Mutating an antibody Fv against a DUF721 domain-containing protein

The target was a DUF721 domain-containing protein from a Saprospirales bacterium.

Target sequence: MFHKKYNDRKISEVLDEFIQKNKRIQIHHELKLIQDAWKSEMGDMINGYTSKFFIKHGKLEITLTSAPLRAELSMSKPKVIKLLNEKIGYHIIKEIVLR

Starting Fv, with heavy and light chains each numbered sequentially: VH: EVQLVESGGGLVQPGGSLRLSCAASGFTKTFDIMHWVRQAPGKGLEWVASIVDLLDNTYYADSVKGRFTISADTSKNTAYLQMNSLRAEDTAVYYCARNSDYNPYLMDYWGQGTLVTVSS VL: DIQMTQSPSSLSASVGDRVTITCRASQSISSYLAWYQQKPGKAPKLLIYSASSLQSGVPSRFSGSRSGTDFTLTISSLQPEDFATYYCQQALSYPLTFGQGTKVEIK

Structure prediction before any mutation:
């Protein structure tokens, strides 16, 4: 009787995988743009205290190891968003969370 | 080398106005905070106001809110303190200071100060 | 607002003495505390940042420590140039606040 290794996948599964790969590539590209803008615009002190970046659906999470710096930047989130997006040239960032 | 020079102090009557300047050199312009700290004769240090140059955020001590305005001109690397409705208790040496590389609220560069005397 | 209570207000000491000045915060400030030295007619000079880190160019006889909300500046062997007024400052949040100062005078 029929004993084939079943290796084909439904077209919907292949499309889902393609979409997920493109999302990961886009996120990686966006993070690179954001990290480069942050490095150039924020200076050595802020960059010395910045440990992690994460973005999902335009929500940028930045981890800062200085509570005073986190407090200061939290007072001006809209200005930080504007500064970074203008440097990037695209409106990638919609919201910032400072941790 | 970082250098801060205050100017604009003097004698003024109660209710009068003065504008202090703090000219800075040797700093990068990416993220700087300029602070004004005052010291009345024979008294301790009192923080007055701060401005975050890049973000244009301003902060004031309660004793000066509504009367003093801090500003900056990044093209001249200069901070200003506009002092209105001056009172006798505003008599002090006014120092400008800039943030340290380690904490935005620390002051590791200070000017030599400018004297403001508010007297009838 | 975070209040900084500094003690003593003044002290007299001799060259070579060990000097200790204390500062207490009204609430937790973690290690976000600085010590300044001020000589008459001069601007303050940063000595210690982050409670215990020595600013560049400051002699090793100066040290800082923290226990909870209590902070200490120690001069291990007082020198003639150390006669000054010392201030603590919290560096956590606005309004920025200083202790009232401690004048160290020659005995």
């Amino acid at each position: 009787m029929f004993h084939k290794k079943y290796n084909d996948r439904k077209i919907s599964e292949v499309l889902d995988e393609f979409i997920q790969k493109n999302k990961r590539i886009q996120i990686h590209h966006e993070l690179k743009l954001i990290q480069d803008a942050w490095k150039s615009e924020m200076g050595d002190m802020i960059n010395g205290y910045t440990s992690k970046f994460f973005i999902k659906h335009g929500k940028l999470e930045i981890t800062l190891t200085s509570a005073p710096l986190r407090a200061e930047l939290s007072m001006s989130k809209p200005k930080v968003i504007k500064l970074l997006n203008e440097k990037i040239g695209y409106h990638i960032i919609k919201e910032i969370v400072l941790r | 080398e970082v250098q801060l020079v205050e100017s604009g102090g003097g004698l003024v009557q109660p209710g009068g106005s003065l504008r202090l300047s703090c000219a800075a050199s040797g700093f990068t312009k990416t993220f700087d905070i300029m602070h004004w700290v005052r010291q009345a004769p024979g008294k301790g240090l009192e923080w007055v106001a701060s401005i975050v140059d890049l973000l244009d955020n301003t902060y004031y001590a309660d004793s000066v809110k509504g009367r003093f305005t801090i500003s900056a001109d990044t093209s001249k690397n200069t901070a200003y303190l506009q002092m209105n409705s001056l009172r006798a208790e505003d008599t002090a040496v006014y120092y400008c200071a800039r943030n340290s590389d380690y904490n935005p609220y620390l002051m590791d560069y200070w000017g030599q100060g400018t004297l403001v005397t508010v007297s009838s | 607002d975070i209040q900084m209570t500094q003690s003593p207000s003044s002290l007299s000491a001799s060259v070579g003495d060990r000097v200790t000045i204390t500062c207490r915060a009204s609430q937790s400030i973690s290690s976000y505390l600085a010590w300044y030295q001020q000589k008459p007619g001069k601007a303050p000079k940063l000595l210690i940042y982050s409670a215990s880190s020595l600013q560049s160019g400051v002699p090793s006889r100066f040290s800082g420590s923290r226990s909870g909300t209590d902070f200490t500046l120690t001069i291990s062997s007082l020198q003639p140039e150390d006669f000054a007024t010392y201030y603590c400052q919290q560096a956590l949040s606005y309004p920025l606040t200083f202790g009232q100062g401690t004048k160290v005078e020659i005995k």

All structures and changes in binding described here are computational predictions, and none was observed experimentally.

Round 1. Heavy V52F with heavy Y102H came out ahead of the starting design in the prediction and became the running best. The starting Fv could not be placed reliably on the target. Now heavy Phe52, in CDR-H2, lay against target Ile46, Glu72 and Leu73, and heavy His102, in CDR-H3, hydrogen-bonded through its backbone to target Tyr49. A broad ring plausibly suited that largely nonpolar patch, but either mutation could have driven the gain.

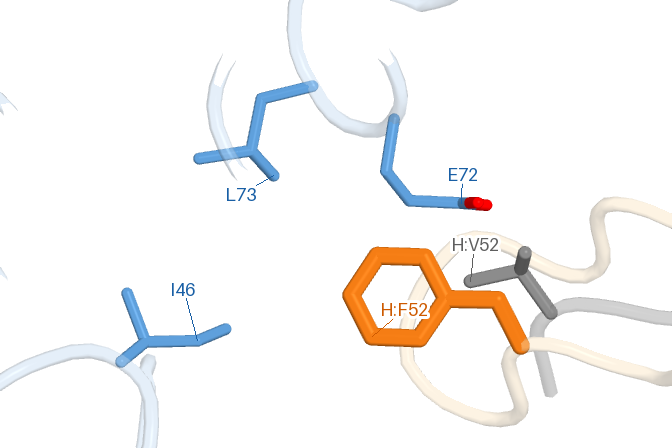
Heavy V52F near target Ile46, Glu72 and Leu73, with the old side chain gray, the new one orange and target residues blue. The close-ups each come from a single predicted structure, whose polar contacts are dashed; the text counts only contacts that most of the models share.

Round 2. Heavy D32Y, in CDR-H1, was predicted to be advantageous and was carried forward. The aspartate had rested against target Met45, whereas the tyrosine held no consistent contact in this model. Elsewhere, heavy Tyr105 gained packing and light Tyr94 a hydrogen bond, both with target Glu72. Removing a charge from beside a methionine may have helped, as may those indirect gains.

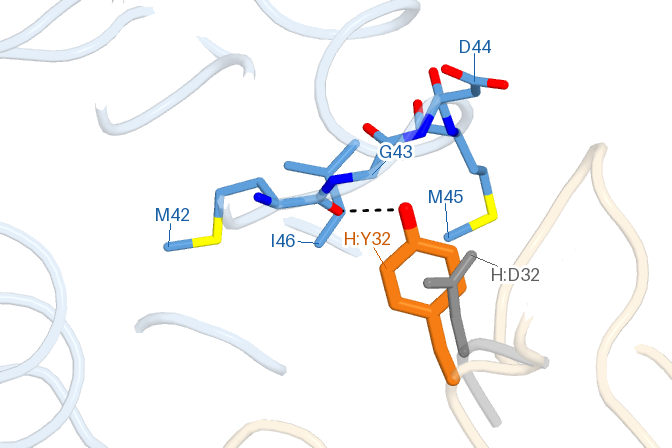
Heavy D32Y beside target Met42 through Ile46.

Round 3. Heavy L55I, in CDR-H2, came out behind in the prediction, leaving the running best unchanged. The leucine had nestled against target Lys79 and Val80, with a backbone hydrogen bond to Lys79. With isoleucine, the complex could no longer be modelled with confidence. The two are equally large and hydrophobic, so branching closer to the backbone was the likely problem.

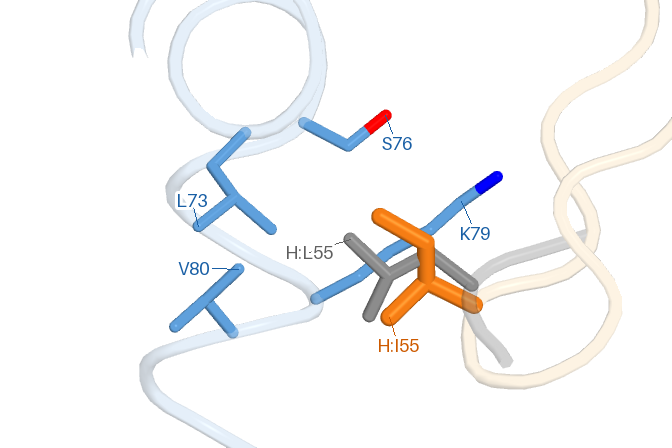
Heavy L55I near target Leu73, Ser76, Lys79 and Val80.

Round 4. The prediction put heavy P104V ahead, making it the running best. Valine kept the proline's contacts with target Met45 and Pro68 and added target Leu69. Fuller coverage of this hydrophobic patch by CDR-H3 probably outweighed the loss of a hydrogen bond from light Tyr32 to the target Ala67 backbone.

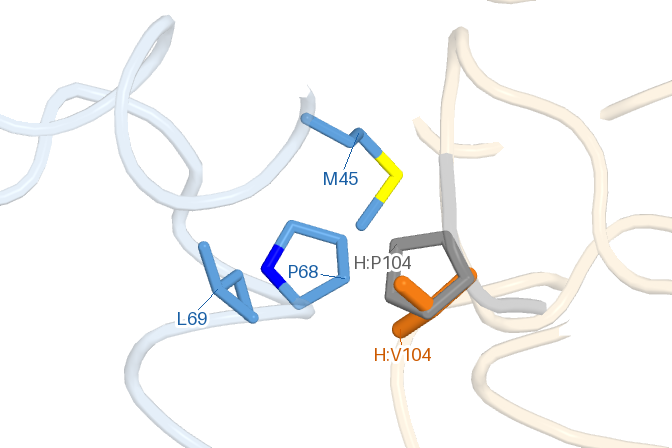
Heavy P104V with target Met45, Pro68 and Leu69.

Round 5. Heavy Y59K and heavy D108E together were predicted to be advantageous, and both were kept. The lysine retained the tyrosine's contact with target Met75 but gave up its packing and hydrogen bond with target Glu72. Heavy Asn57 traded its bond to target Lys79 for bonds to the Glu72 side chain and backbone, and light Tyr32 regained target Ala67. Heavy position 108 had no lasting contact before or after. The rearranged bonds may explain the gain, though neither mutation was isolated.

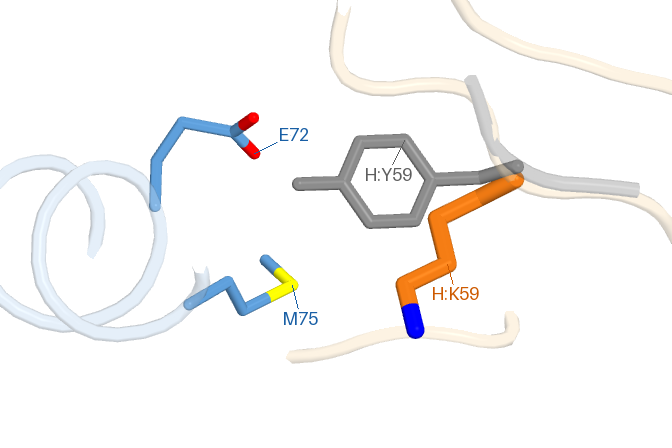
Heavy Y59K near target Glu72 and Met75.

Round 6. Heavy L55I, tried on the updated running best, was again predicted to be damaging and was dropped. This time the isoleucine sat against target Leu73 and Ser76, abandoning the leucine's hold on target Lys79 and Val80. Light Tyr94 gained packing with target Glu72, but heavy Leu54 lost target Met42, and heavy Asn57 lost its bonds to target Ser76 and the Glu72 backbone. The altered branching seemed to unsettle neighbouring loop residues too.

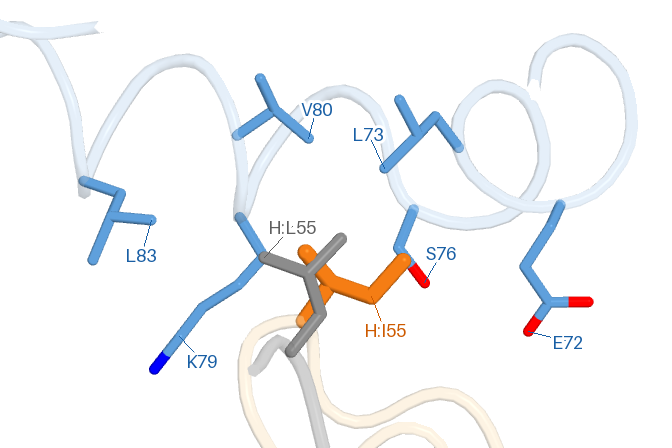
Heavy L55I with target Glu72, Leu73, Ser76, Lys79, Val80 and Leu83.

Round 7. Heavy L54V plus heavy D101N came out behind in the prediction and was not kept. The leucine had leaned on target Met42 and Leu83, which the shorter valine only grazed. Heavy Asn101 preserved the aspartate's contacts with target Met45 and Tyr49, so lost hydrophobic reach was the likelier cause. Despite some new contacts elsewhere, the bonds from heavy Asn57 to target Glu72 and light Tyr32 to target Ala67 also disappeared.

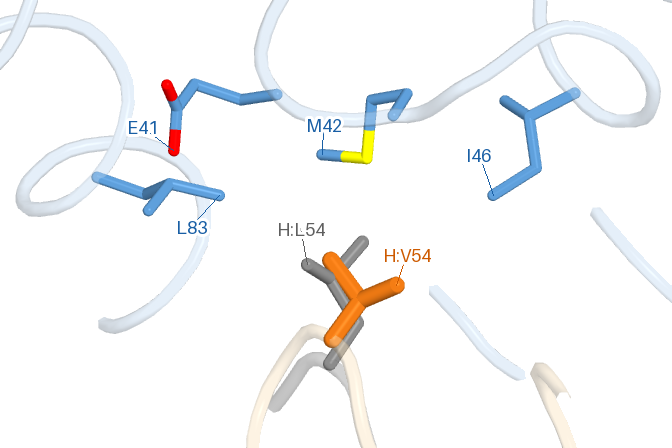
Heavy L54V near target Glu41, Met42, Ile46 and Leu83.

Round 8. Heavy Y32V with heavy F52I was predicted to be severely damaging, and the running best stood. By now heavy Tyr32 was hydrogen-bonding to the backbone of target Met42, Asp44 and Met45 while covering Met45 and Ile46, and heavy Phe52 lay over target Glu72 and Leu73. The variant had no dependable placement. Exchanging both rings for smaller, branched side chains probably removed too much support, though their shares could not be separated.

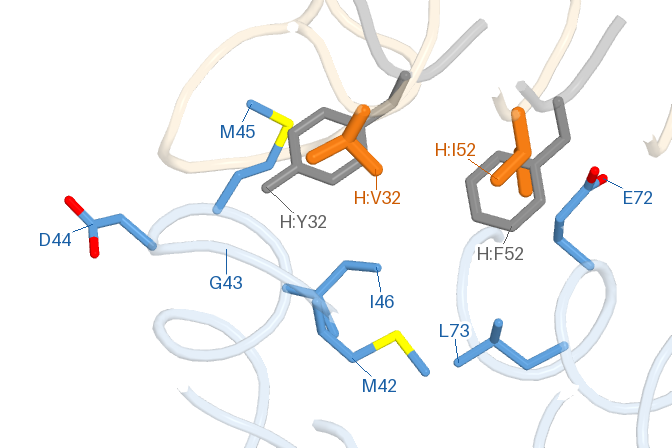
Heavy Y32V and F52I with target Met42 through Ile46, Glu72 and Leu73.

Round 9. Light Y32F and light Y94K fell behind in the prediction and were discarded. In CDR-L1, phenylalanine still touched target Ala67 and Pro68 but lacked the hydroxyl for bonding to the Ala67 backbone. In CDR-L3, lysine replaced the tyrosine's hydrogen bond to target Glu72 with a salt bridge but lost target Met75. Heavy Lys59 lost Met75 too, and heavy Asn57 its bond to the Glu72 backbone. The new charge pair apparently could not make up for these losses.

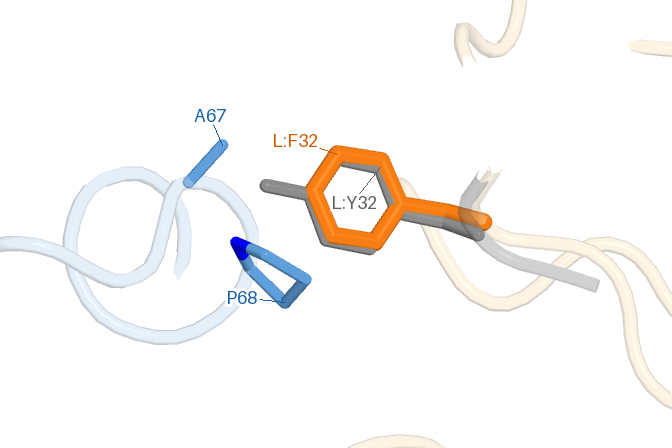
Light Y32F beside target Ala67 and Pro68.

Round 10. Combining heavy F52L with light L92R was predicted to be highly damaging, so neither was adopted. Heavy Phe52 had covered target Glu72 and Leu73, while light Leu92 merely brushed target Ala67 and Pro68. No trustworthy complex emerged to explain the result. The smaller heavy-chain residue, or a long, charged arginine beside a nonpolar patch, could have been responsible.

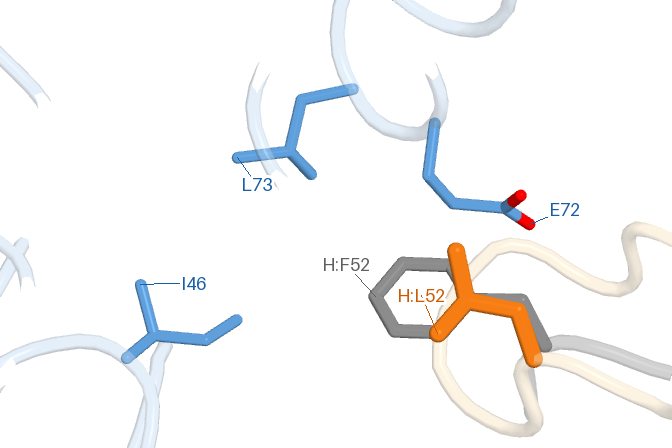
Heavy F52L near target Ile46, Glu72 and Leu73.

Round 11. Light Y32M alone came out far behind the running best in the prediction and was set aside. Methionine still reached target Pro68 but lost both the packing and the hydrogen bond with target Ala67. A flexible hydrophobic chain seemed a poor substitute for a rigid ring tipped with a hydroxyl.

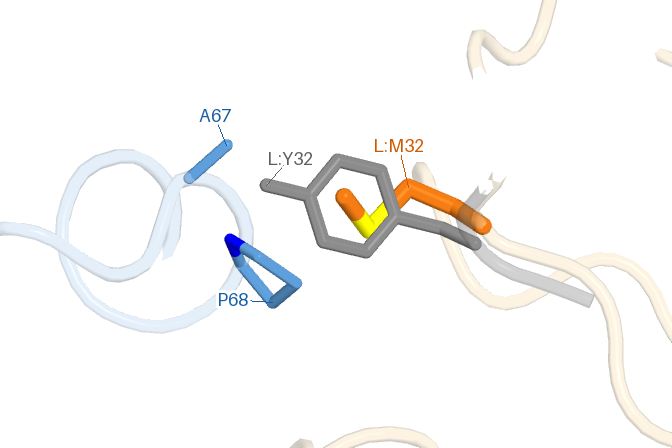
Light Y32M beside target Ala67 and Pro68.

Round 12. Heavy Y32L was predicted to be damaging and went no further. Leucine retained target Ile46 but lost target Met45 and the hydrogen bonds to the backbone of Met42, Asp44 and Met45. Heavy Asp101 also lost Met45, and gains in CDR-H2 did not compensate. The site appeared to reward tyrosine's combination of polar tip and hydrophobic face.

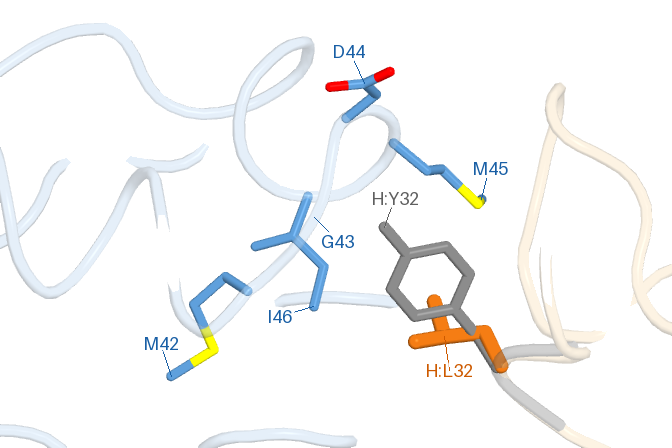
Heavy Y32L beside target Met42 through Ile46.

Round 13. With light A91R and light Y94F, the design came out far behind in the prediction, and the running best remained. Light Ala91 had only skimmed target Pro68, while light Tyr94 had bonded to target Glu72 and touched Met75. The variant's binding position was uncertain. Arginine may have crowded the interface, and phenylalanine could not supply the hydroxyl bond, but neither was tested alone.

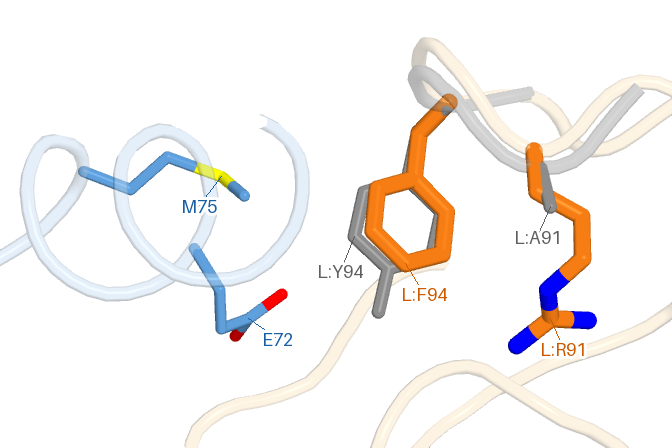
Light Y94F and A91R, with the variant laid onto the earlier design's pose and target Glu72 and Met75 drawn.

Round 14. Heavy D56G with heavy T58I was predicted to be advantageous and became the running best. Glycine gave up the aspartate's faint contact with target Lys79, and isoleucine just reached target Met75, where threonine had made no stable contact. Heavy Leu55 gained target Leu73. Direct contacts explained little, but glycine's backbone freedom may have let CDR-H2 seat better.

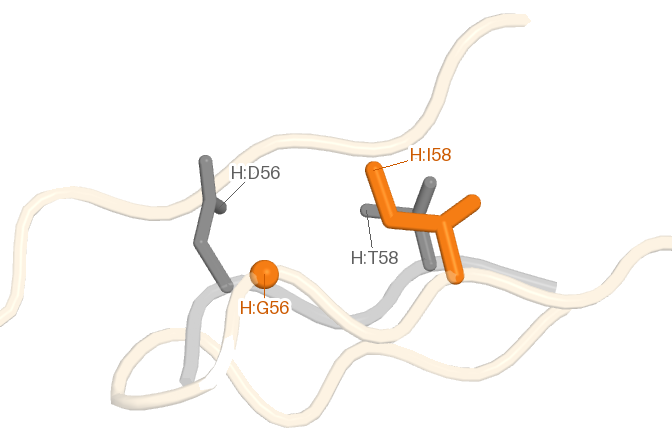
Heavy D56G and T58I, with no target residue close enough to be drawn.

Round 15. Heavy I33A and heavy D101F were predicted to be tolerated, with no clear gain, and were not retained. Alanine lost the isoleucine's contact with target Glu72. Phenylalanine kept target Met45 and added Asp44, but lost the backbone bond to target Tyr49. Heavy Tyr32 gained target Gly43 and heavy Phe52 gained target Leu69, while losses included the salt bridge from heavy Lys29 to target Asp44. These changes seemed to cancel.

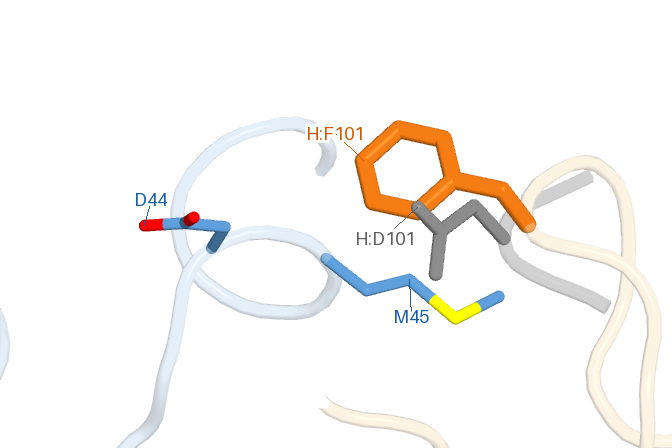
Heavy D101F with target Asp44 and Met45.

Round 16. The prediction placed heavy V104H with light L92I far behind, and both were dropped. Histidine touched target Met45, Pro68, Leu69 and Glu72, where valine now touched only Leu69. Light position 92 stayed marginal. Yet heavy Ile33, Leu55 and Asn103 lost target Glu72, Leu73 and Pro68, respectively. A polar ring in this hydrophobic patch may have displaced other contacts, although the light mutation could have contributed.

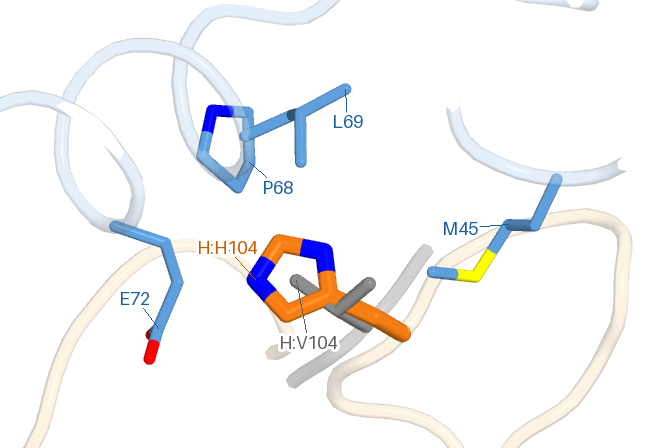
Heavy V104H with target Met45, Pro68, Leu69 and Glu72.

Round 17. Heavy K59Y with light Y32W was predicted to be strongly damaging and was not carried forward. The restored heavy tyrosine regained target Glu72 but let go of Met75. Tryptophan kept only target Pro68, losing Ala67. Light Tyr94 lost target Glu72 and Met75, and heavy Asn57 also lost Met75. The bulky indole may have fitted poorly, but the reversal at heavy position 59 could share the blame.

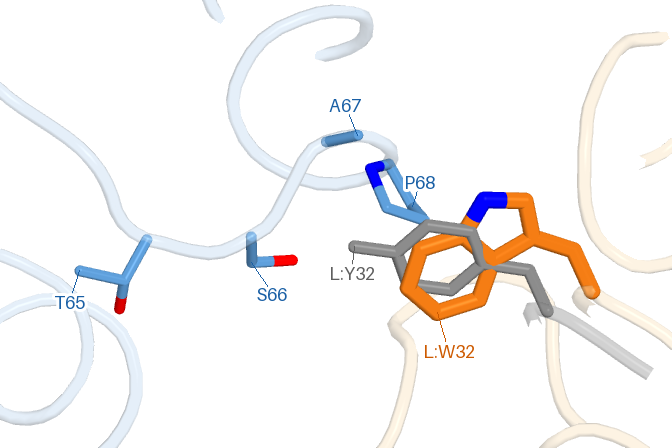
Light Y32W near target Thr65, Ser66, Ala67 and Pro68.

Round 18. Heavy F52L with heavy V104I came out about level in the prediction, so the running best was kept. Leucine preserved the contact with target Glu72, and isoleucine spread from target Leu69 to Met45, Pro68 and Glu72. In CDR-H1, heavy Thr30 and Phe31 gained contacts while heavy Lys29 and Tyr32 lost some. A ring at heavy position 52 was thus dispensable here, which cast more suspicion on the arginine in round 10.

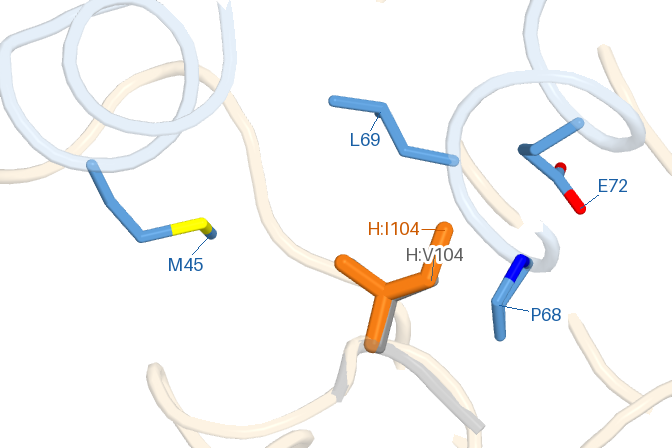
Heavy V104I with target Met45, Pro68, Leu69 and Glu72.

The overall best was the round 14 design, which came out far ahead of the start in the prediction and had a confidently modelled interface. It carried heavy D32Y, V52F, D56G, T58I, Y59K, Y102H, P104V and D108E, with the light chain unchanged.

Final sequence: VH: EVQLVESGGGLVQPGGSLRLSCAASGFTKTFYIMHWVRQAPGKGLEWVASIFDLLGNIKYADSVKGRFTISADTSKNTAYLQMNSLRAEDTAVYYCARNSDHNVYLMEYWGQGTLVTVSS VL: DIQMTQSPSSLSASVGDRVTITCRASQSISSYLAWYQQKPGKAPKLLIYSASSLQSGVPSRFSGSRSGTDFTLTISSLQPEDFATYYCQQALSYPLTFGQGTKVEIK

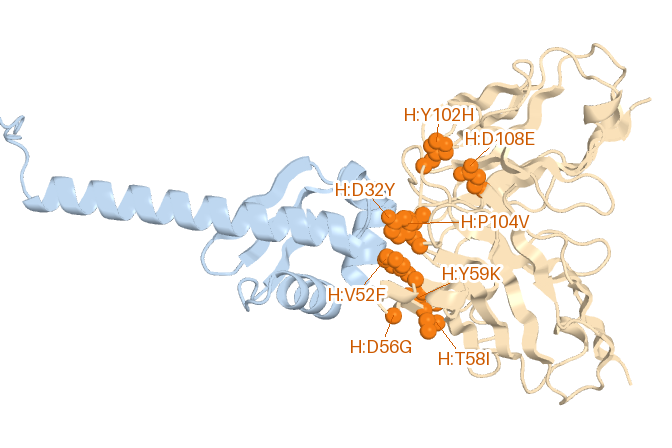
The final complex, with the target pale blue, the binder pale orange and side chains that differ from the start as orange spheres.

For this target, the predictions favored hydrophobic side chains against its helices, supported by hydrogen bonds. Tyrosine was preferred at heavy 32, covering target Met45 and Ile46 and bonding to the Met42 backbone, and at light 32, doing similar work at target Ala67 and Pro68. Leucine suited heavy 54, reaching target Leu83, and heavy 55, among target Leu73, Ser76, Lys79 and Val80. Heavy 104 did well with an aliphatic residue against target Leu69, and heavy 52 with phenylalanine, or leucine when paired with heavy Ile104.

Target Glu72 was the modelled hub, hydrogen-bonded by heavy Asn57, heavy Tyr105 and light Tyr94 and flanked by heavy Ile33 and Phe52. Heavy Lys59 helped cover target Met75, and the backbone of heavy 101 and 102 held target Tyr49.

The predictions argued against isoleucine at heavy 55 and against replacing either Tyr32. Less certainly, because the mutations came in pairs, they disfavored valine at heavy 54, histidine at heavy 104, arginine at light 91 or 92, and replacing light Tyr94.